Mutating a minibinder against a Brevundimonas DUF6894 protein

The target is a DUF6894 domain-containing protein from Brevundimonas.

Target sequence: MTNYRLEIGVAGMEERLQLMAGDDNAARCEALLAVGDLIRDHALKGVHQTVFTLVLFQDTGPPIYEVRVAAGPPDDPLPPLD

Starting binder: SKKKLYKRGKKLVLKTVKKAKKEGKSKKEAKKEVLKAIKKFLDENVPDEYADPLFLLMLFAFRVFAYSLYS

Here is the predicted structure of the unmutated complex.
Amino acid sequence: MTNYRLEIGVAGMEERLQLMAGDDNAARCEALLAVGDLIRDHALKGVHQTVFTLVLFQDTGPPIYEVRVAAGPPDDPLPPLD
Amino acid sequence: SKKKLYKRGKKLVLKTVKKAKKEGKSKKEAKKEVLKAIKKFLDENVPDEYADPLFLLMLFAFRVFAYSLYS
């Protein structure tokens, strides 16, 4: 089990989650599940834009995975990703 | 400011999760309570332009608190 860190970026604001996983693959799965939960719950709220970045770090090390979500109607400008 | 509004929202999420756990509610039940609290907070306190960003951050805050409290 190794310590990992998920960081979310939205509109210039940040939040982080510490987690333990057996390896990078397991940590990457947790990151993707987090993204899926956020997209699902945001969609259920009925909003028409979803824009955020989620980055996975191995503890204090460099980022090892990044998910960038920028979704919305094609006619509407999207806010910049962080 | 949006950062100040988020700090208020984060405290609300933490309070709601702790209450739900103390009442013996499951993580799934706690999430339903948190989503209701988030919707009310955003409707009452947050300008429309910040609503979507704060919703995402408050949901992520729930994941952080639930990881700690329900693990």

All structures and binding changes described here are computed predictions, not laboratory measurements.

Design 1. Q: With the starting binder as the parent, what does Leu42Gln/Leu56Asp/Phe60Gln do? A: It is predicted to weaken binding greatly. On the parent's third helix, Leu56 rests against target Val10, Leu38, His42 and Phe52, and Phe60 against strand residues including Leu6, Ile8 and Leu17. Binder Leu42, on the second helix, only grazes the target. No reliable complex emerges, probably because polar groups are costly to bury on this largely hydrophobic surface.

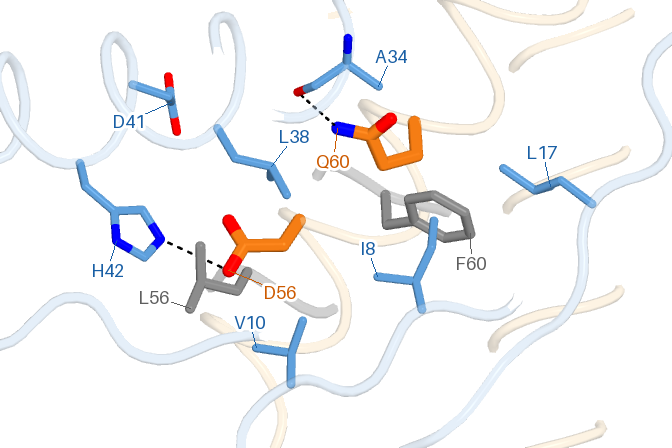
Phe60Gln and Leu56Asp, with old side chains gray, new ones orange, and target residues including Ile8, Val10, Leu17 and Leu38 blue. In every panel, a dashed line is a polar contact in that particular model; the discussion ignores those that don't recur across predictions.

Design 2. Q: How does Tyr6Arg/Asp52Asn/Phe55Leu fare? A: Predicted affinity falls sharply. In the parent, first-helix Tyr6 hydrogen-bonds to target Glu15, while on the third helix Asp52 pairs with target Lys45 and Phe55 covers target Asp41, His42 and Lys45. Removing that charge or either ring could matter, but the new pose is too uncertain to say.

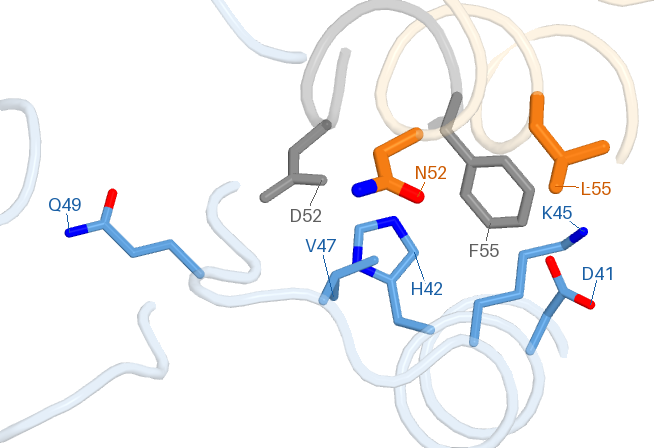
Asp52Asn and Phe55Leu near target Asp41, His42 and Lys45.

Design 3. Q: What follows from Phe55Tyr/Arg63Phe/Tyr67Phe, all on the third helix? A: The set is predicted to destabilize the complex severely. Phe63 touches target Asp37 and Leu38 but cannot replace the arginine's salt bridges to Glu30 and Asp37. Phe67 loses the tyrosine's hydrogen bond to the target Met20 backbone, and Tyr55 loses contact with target Asp41. The losses may add up.

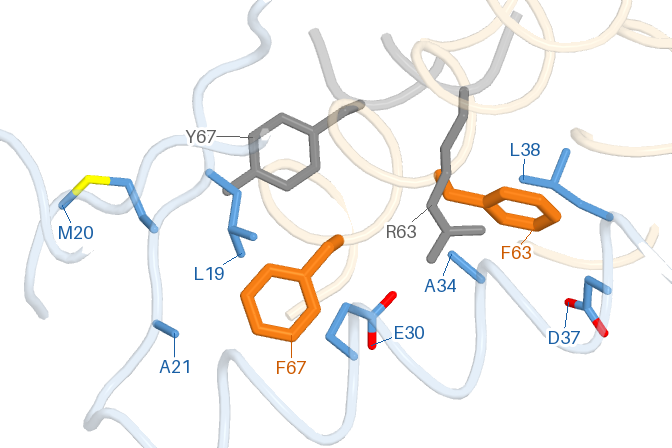
Arg63Phe and Tyr67Phe with target Met20, Glu30, Asp37 and Leu38.

Design 4. Q: And Phe55Tyr/Leu57Lys/Tyr67Phe? A: This is predicted to impair binding heavily. The parent's Leu57 lies against target Val10 and Met13, nonpolar neighbors that probably suit a charged lysine poorly. The binder cannot be placed reliably, however, and the other two mutations, shared with design 3, may contribute.

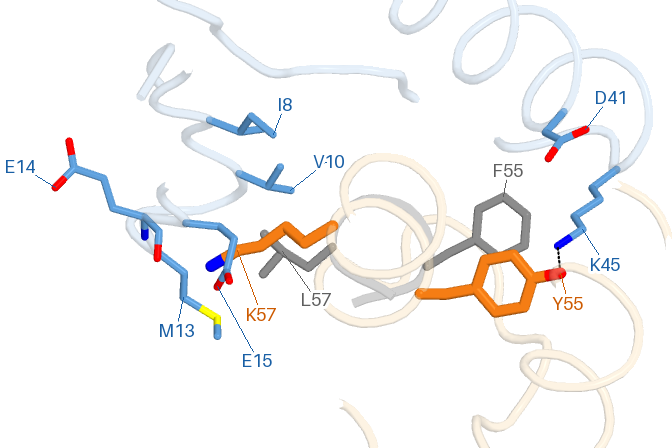
Leu57Lys and Phe55Tyr with target Val10, Met13, Asp41 and Lys45.

Design 5. Q: What is the effect of Tyr6Arg/Leu56Ser? A: Predicted affinity falls steeply. Serine is too short and polar to mimic leucine against target Val10, Leu38 and Phe52, and the tyrosine that bonds to target Glu15 is gone too. Either could be responsible, and there is no dependable pose to inspect.

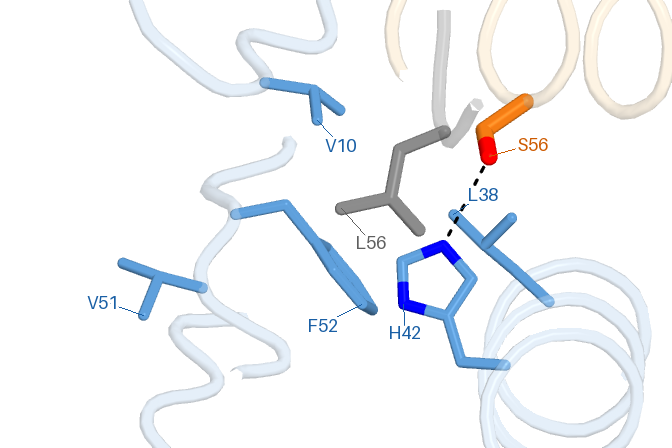
Leu56Ser among target Val10, Leu38, His42 and Phe52.

Design 6. Q: What does Val64Leu do on its own? A: It is predicted to strengthen binding, and this design becomes the parent. Both side chains reach from the third helix to target Leu17, on a strand, and the longer leucine plausibly fills the space better. Elsewhere, binder Lys10 settles against target Glu15, while binder Tyr67 leaves Leu17.

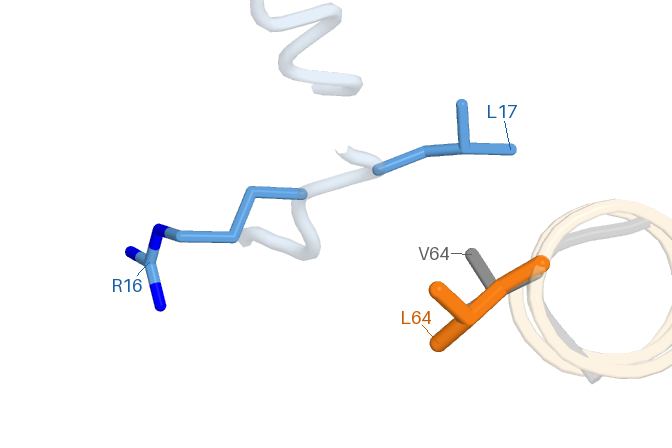
Val64Leu beside target Arg16 and Leu17.

Design 7. Q: How does Tyr67His compare with this parent? A: It is predicted to diminish binding. Near the binder's C-terminus, tyrosine lies against target Leu19 and hydrogen-bonds to the Met20 backbone. The smaller histidine only brushes them, which suggests that contacts are given up with too little in return.

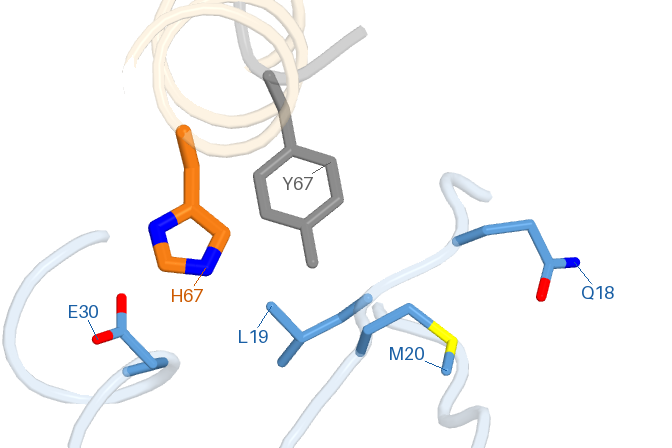
Tyr67His near target Leu19, Met20 and Glu30.

Design 8. Q: What about Leu57Met/Tyr67Thr? A: Predicted affinity rises, and both mutations join Leu64 in the parent. Met57 keeps the leucine's contacts with target Val10 and Met13 and extends to Ile8, Glu14 and Glu15. Thr67 has no lasting contact with the target. A long, flexible methionine spreading over the strands probably outweighs the loss of the tyrosine, although neither mutation is tested alone.

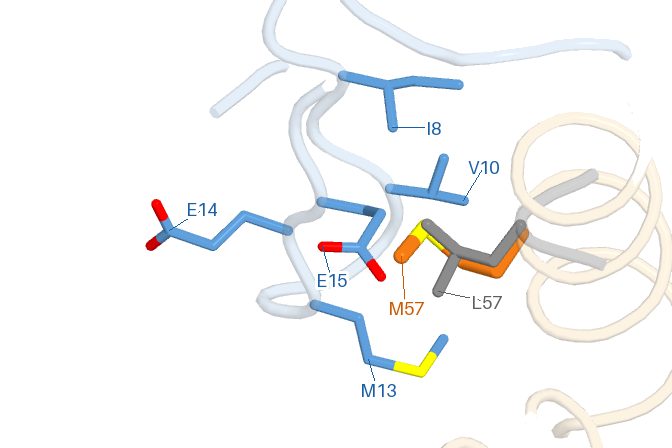
Leu57Met with target Ile8, Val10, Met13, Glu14 and Glu15.

Design 9. Q: What happens with Asp52Glu/Phe55His/Arg63Gln? A: The combination is predicted to stabilize the complex, and all three mutations pass into the parent. Glu52 trades the aspartate's salt bridge with target Lys45 for hydrogen bonds to the loop backbone at His48 and Gln49. His55 still lies against target His42 and Lys45 and adds a hydrogen bond to His42. Gln63 gives up the salt bridge to target Asp37 but bonds to the Ala34 backbone and touches Leu38. Together, these hydrogen bonds seem to repay the lost charge pairs.

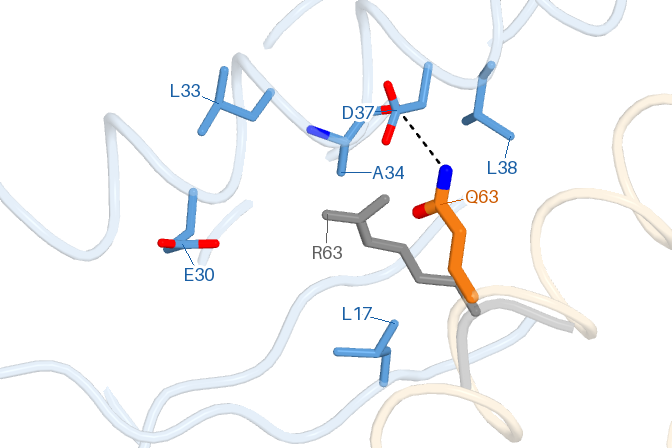
Arg63Gln with target Leu17, Ala34, Asp37 and Leu38.

Design 10. Q: How does Lys2Arg/Leu42Phe/Leu64Tyr, with a mutation in each helix, turn out? A: It is predicted to weaken binding drastically. The parent's Lys2 bonds to the backbone of target Ala11 and leans on Met13, its Leu64 meets target Glu15 and Leu17, and its Leu42 skims target Lys45. The bulkier replacements may fit poorly, but without a trustworthy pose the cause stays open.

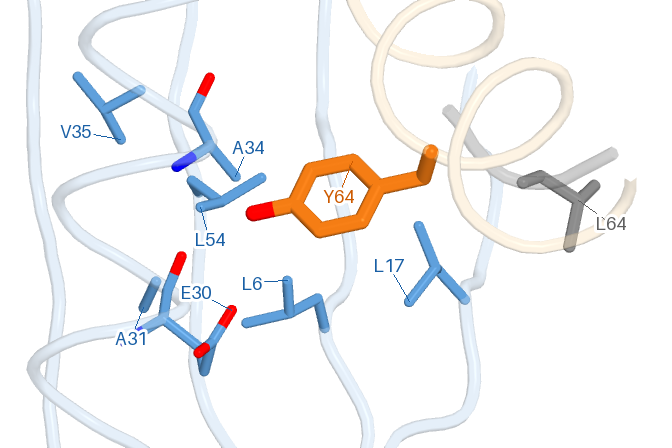
Leu64Tyr, overlaid on the parent's pose, with target Leu6, Leu17 and Ala34.

Design 11. Q: What comes of Leu42Glu/Glu52Arg/Leu64Asn? A: Predicted affinity falls a long way. Glu42 gains a salt bridge to target Lys45, but Arg52 loses the bonds to the target His48 and Gln49 backbone, and binder His55 loses its bond to target His42. Asn64 sets a polar amide against target Leu17. The added charge pair apparently cannot offset these changes.

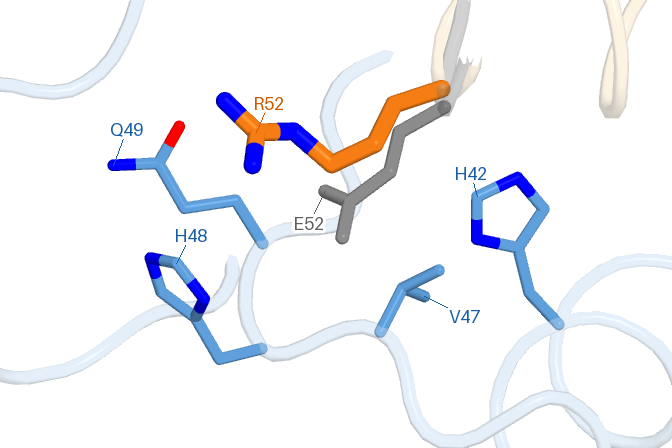
Glu52Arg near target His42, Val47, His48 and Gln49.

Design 12. Q: What if Glu52Asp alone restores the starting residue? A: It is predicted to impair binding severely. Asp52 makes no consistent contact, the binder shifts, and its Lys2 and Tyr6 lose their hydrogen bonds to target Ala11 and Glu15. Since the charge is unchanged, glutamate's extra methylene probably supplies the reach this parent needs to hold the target loop at His48 and Gln49.

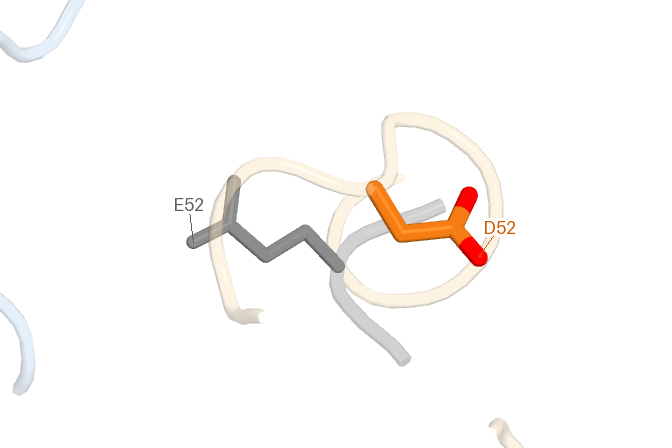
Glu52Asp, with the parent overlaid on the new pose and no target residue near enough to draw.

Design 13. Q: What does Lys2Arg do by itself? A: This mutation is predicted to diminish binding greatly. Arg2 loses the hydrogen bond to the target Ala11 backbone and hardly reaches Met13. Its broad guanidinium group may not fit where lysine's compact tip does. The same mutation could account for much of design 10.

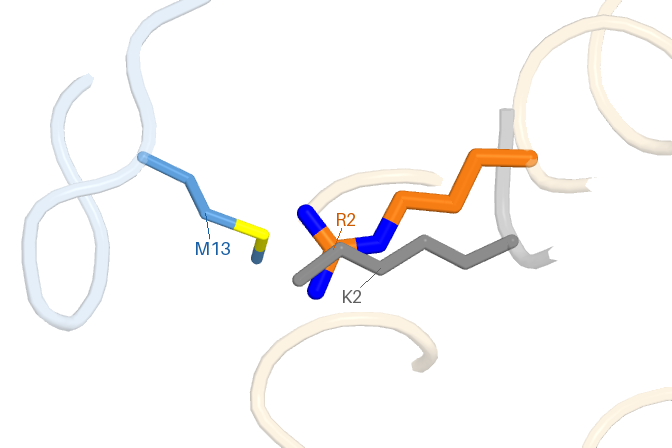
Lys2Arg beside target Met13, with the parent overlaid on the new pose.

Design 14. Q: And the reversion His55Phe? A: It is predicted to destabilize the complex substantially. Phenylalanine still touches target Lys45 but has no ring nitrogen to bond with His42. Binder Glu52 also loses its bond to target Gln49, and binder Leu59 its contact with His42. In this parent, His55 appears to support a network of neighboring contacts.

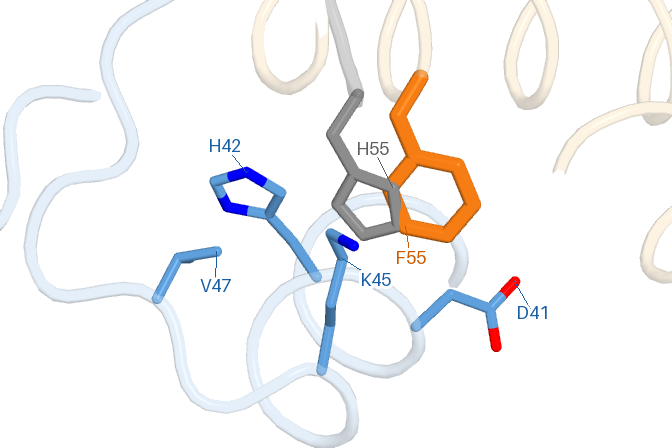
His55Phe with target Asp41, His42, Lys45 and Val47.

Design 15. Q: How does Lys3Tyr/Leu42Asn/Leu54Tyr fare? A: There is a large fall in predicted affinity. Both new tyrosines lie against target Met13, and Tyr3 bonds to the target Glu14 backbone, while Asn42 stays out of contact. Binder Lys2 loses Met13, and binder Phe60 loses target Leu6. Crowding around Met13 is possible, but the contacts do not clearly explain so large an effect.

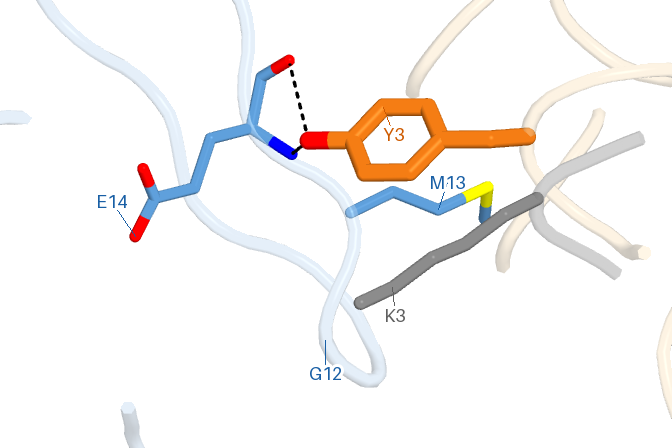
Lys3Tyr near target Gly12, Met13 and Glu14.

Design 16. Q: What does Lys31Arg, on the second helix, change? A: It is predicted to weaken binding sharply. Lysine pairs with target Asp41, whereas arginine pairs with Glu30. The binder moves, and its Lys2 loses target Ala11 and Met13. Keeping a salt bridge seems insufficient when its partner changes.

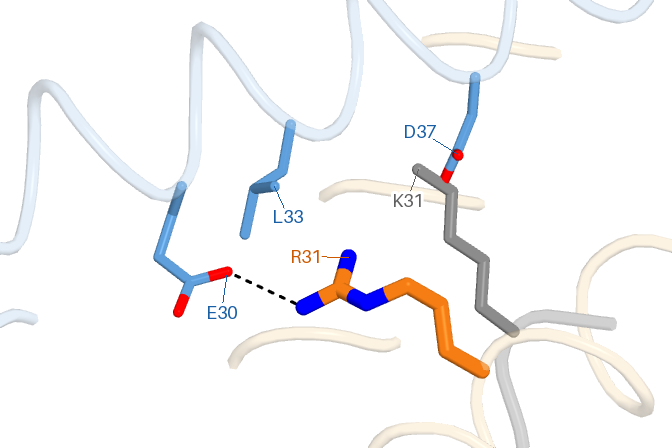
Lys31Arg with target Glu30, Leu33 and Asp37, the parent overlaid on the new pose.

Design 17. Q: What results from Leu56Phe/Phe60Leu/Leu64Val? A: These mutations are predicted to impair binding profoundly. They put a larger side chain where the parent meets target Val10, His42 and Phe52, and smaller ones where it covers Leu17 and its neighbors. No convincing pose is found. All three remain hydrophobic, so shape probably matters as well as oiliness.

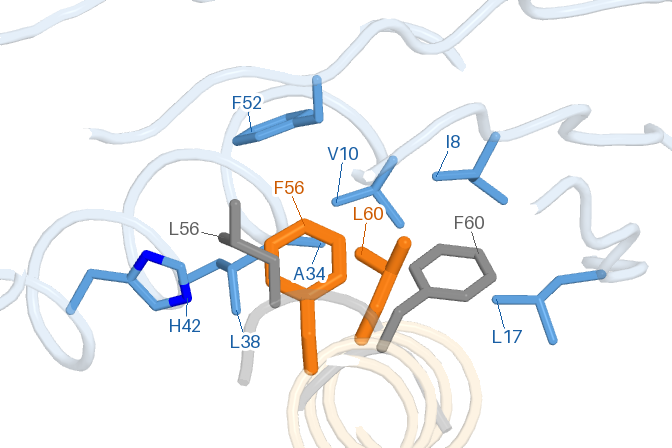
Phe60Leu and Leu56Phe with target Ile8, Val10, Leu17 and Phe52.

Design 18. Q: What about Pro53Asn, early in the third helix? A: Predicted affinity falls far below the parent's. Proline sits against target Ala11, whereas asparagine meets Val10 and Met13. The binder is displaced, and its Lys2 and Tyr6 lose their hydrogen bonds. The rigid, nonpolar ring may help seat the helix beside this target loop.

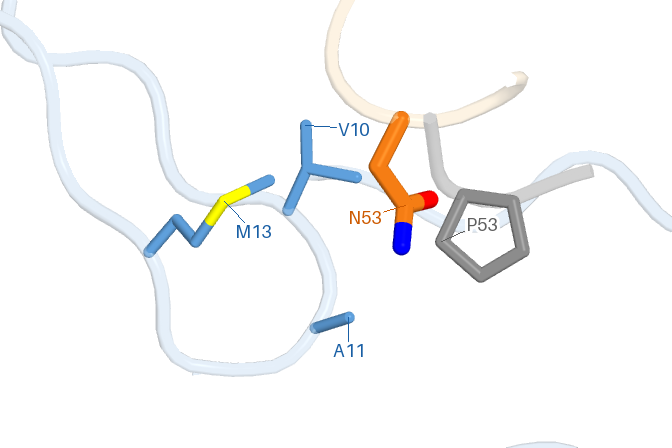
Pro53Asn with target Val10, Ala11 and Met13.

Design 19. Q: How does Pro53Val/Leu64Tyr compare with the parent? A: The pair is predicted to diminish binding. Val53 keeps target Ala11 and adds Val10, while Tyr64 keeps target Leu17 but loses Glu15. Binder Glu52 also slips off target His42. The cost could lie in losing proline's rigidity, adding tyrosine's bulk, or both.

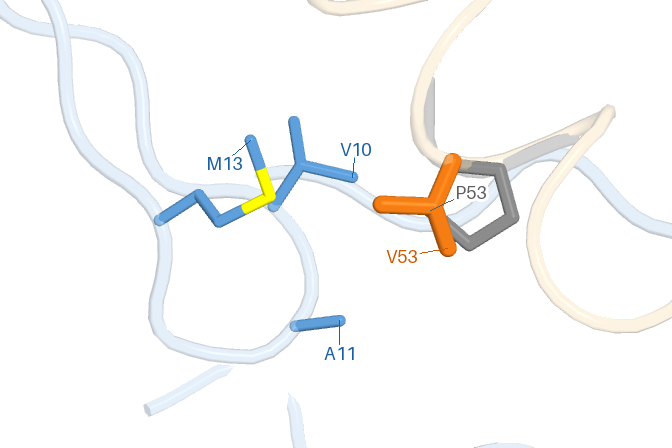
Pro53Val with target Val10, Ala11 and Met13.

The best overall is design 9, which carries Asp52Glu/Phe55His/Leu57Met/Arg63Gln/Val64Leu/Tyr67Thr. Together these mutations are predicted to boost binding greatly over the starting binder, and the interface is modelled with confidence.

Final binder: SKKKLYKRGKKLVLKTVKKAKKEGKSKKEAKKEVLKAIKKFLDENVPDEYAEPLHLMMLFAFQLFATSLYS

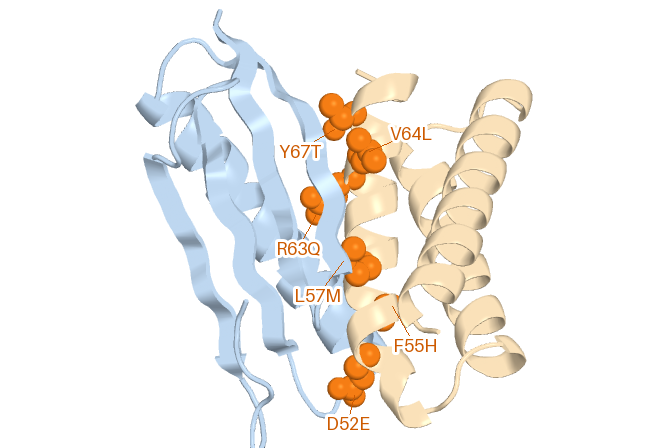
The final complex, with the target pale blue, the binder pale orange and side chains that differ from the start as orange spheres.

The predictions favor a binder whose third helix lays a closely fitted hydrophobic face across the target's strands and adjoining helix. Binder Leu56 meets target Val10 and Phe52, Met57 spreads over target Ile8 and Met13, Phe60 spans target Leu6, Leu17 and Leu38, and Leu64 suits target Leu17 better than valine does.

Around that face, they favor polar side chains with particular reach: Glu52 for the target backbone at His48 and Gln49, His55 for target His42, Lys2 for the target Ala11 backbone and Lys31 for target Asp41. Single mutations support each of these, as well as keeping binder Pro53. Gln63, which bonds to the target Ala34 backbone, is supported only in combination, as are Met57 and the noncontacting Thr67. Binder Tyr6 and Lys10 add polar contacts with target Glu15.

The predictions argue against putting polar or charged residues in the hydrophobic face or reshuffling its large and small side chains, though that evidence comes from combined mutations. They also warn against assuming that residues of like charge are interchangeable: Glu52Asp, Lys2Arg and Lys31Arg all preserve charge, yet each is predicted to weaken binding greatly.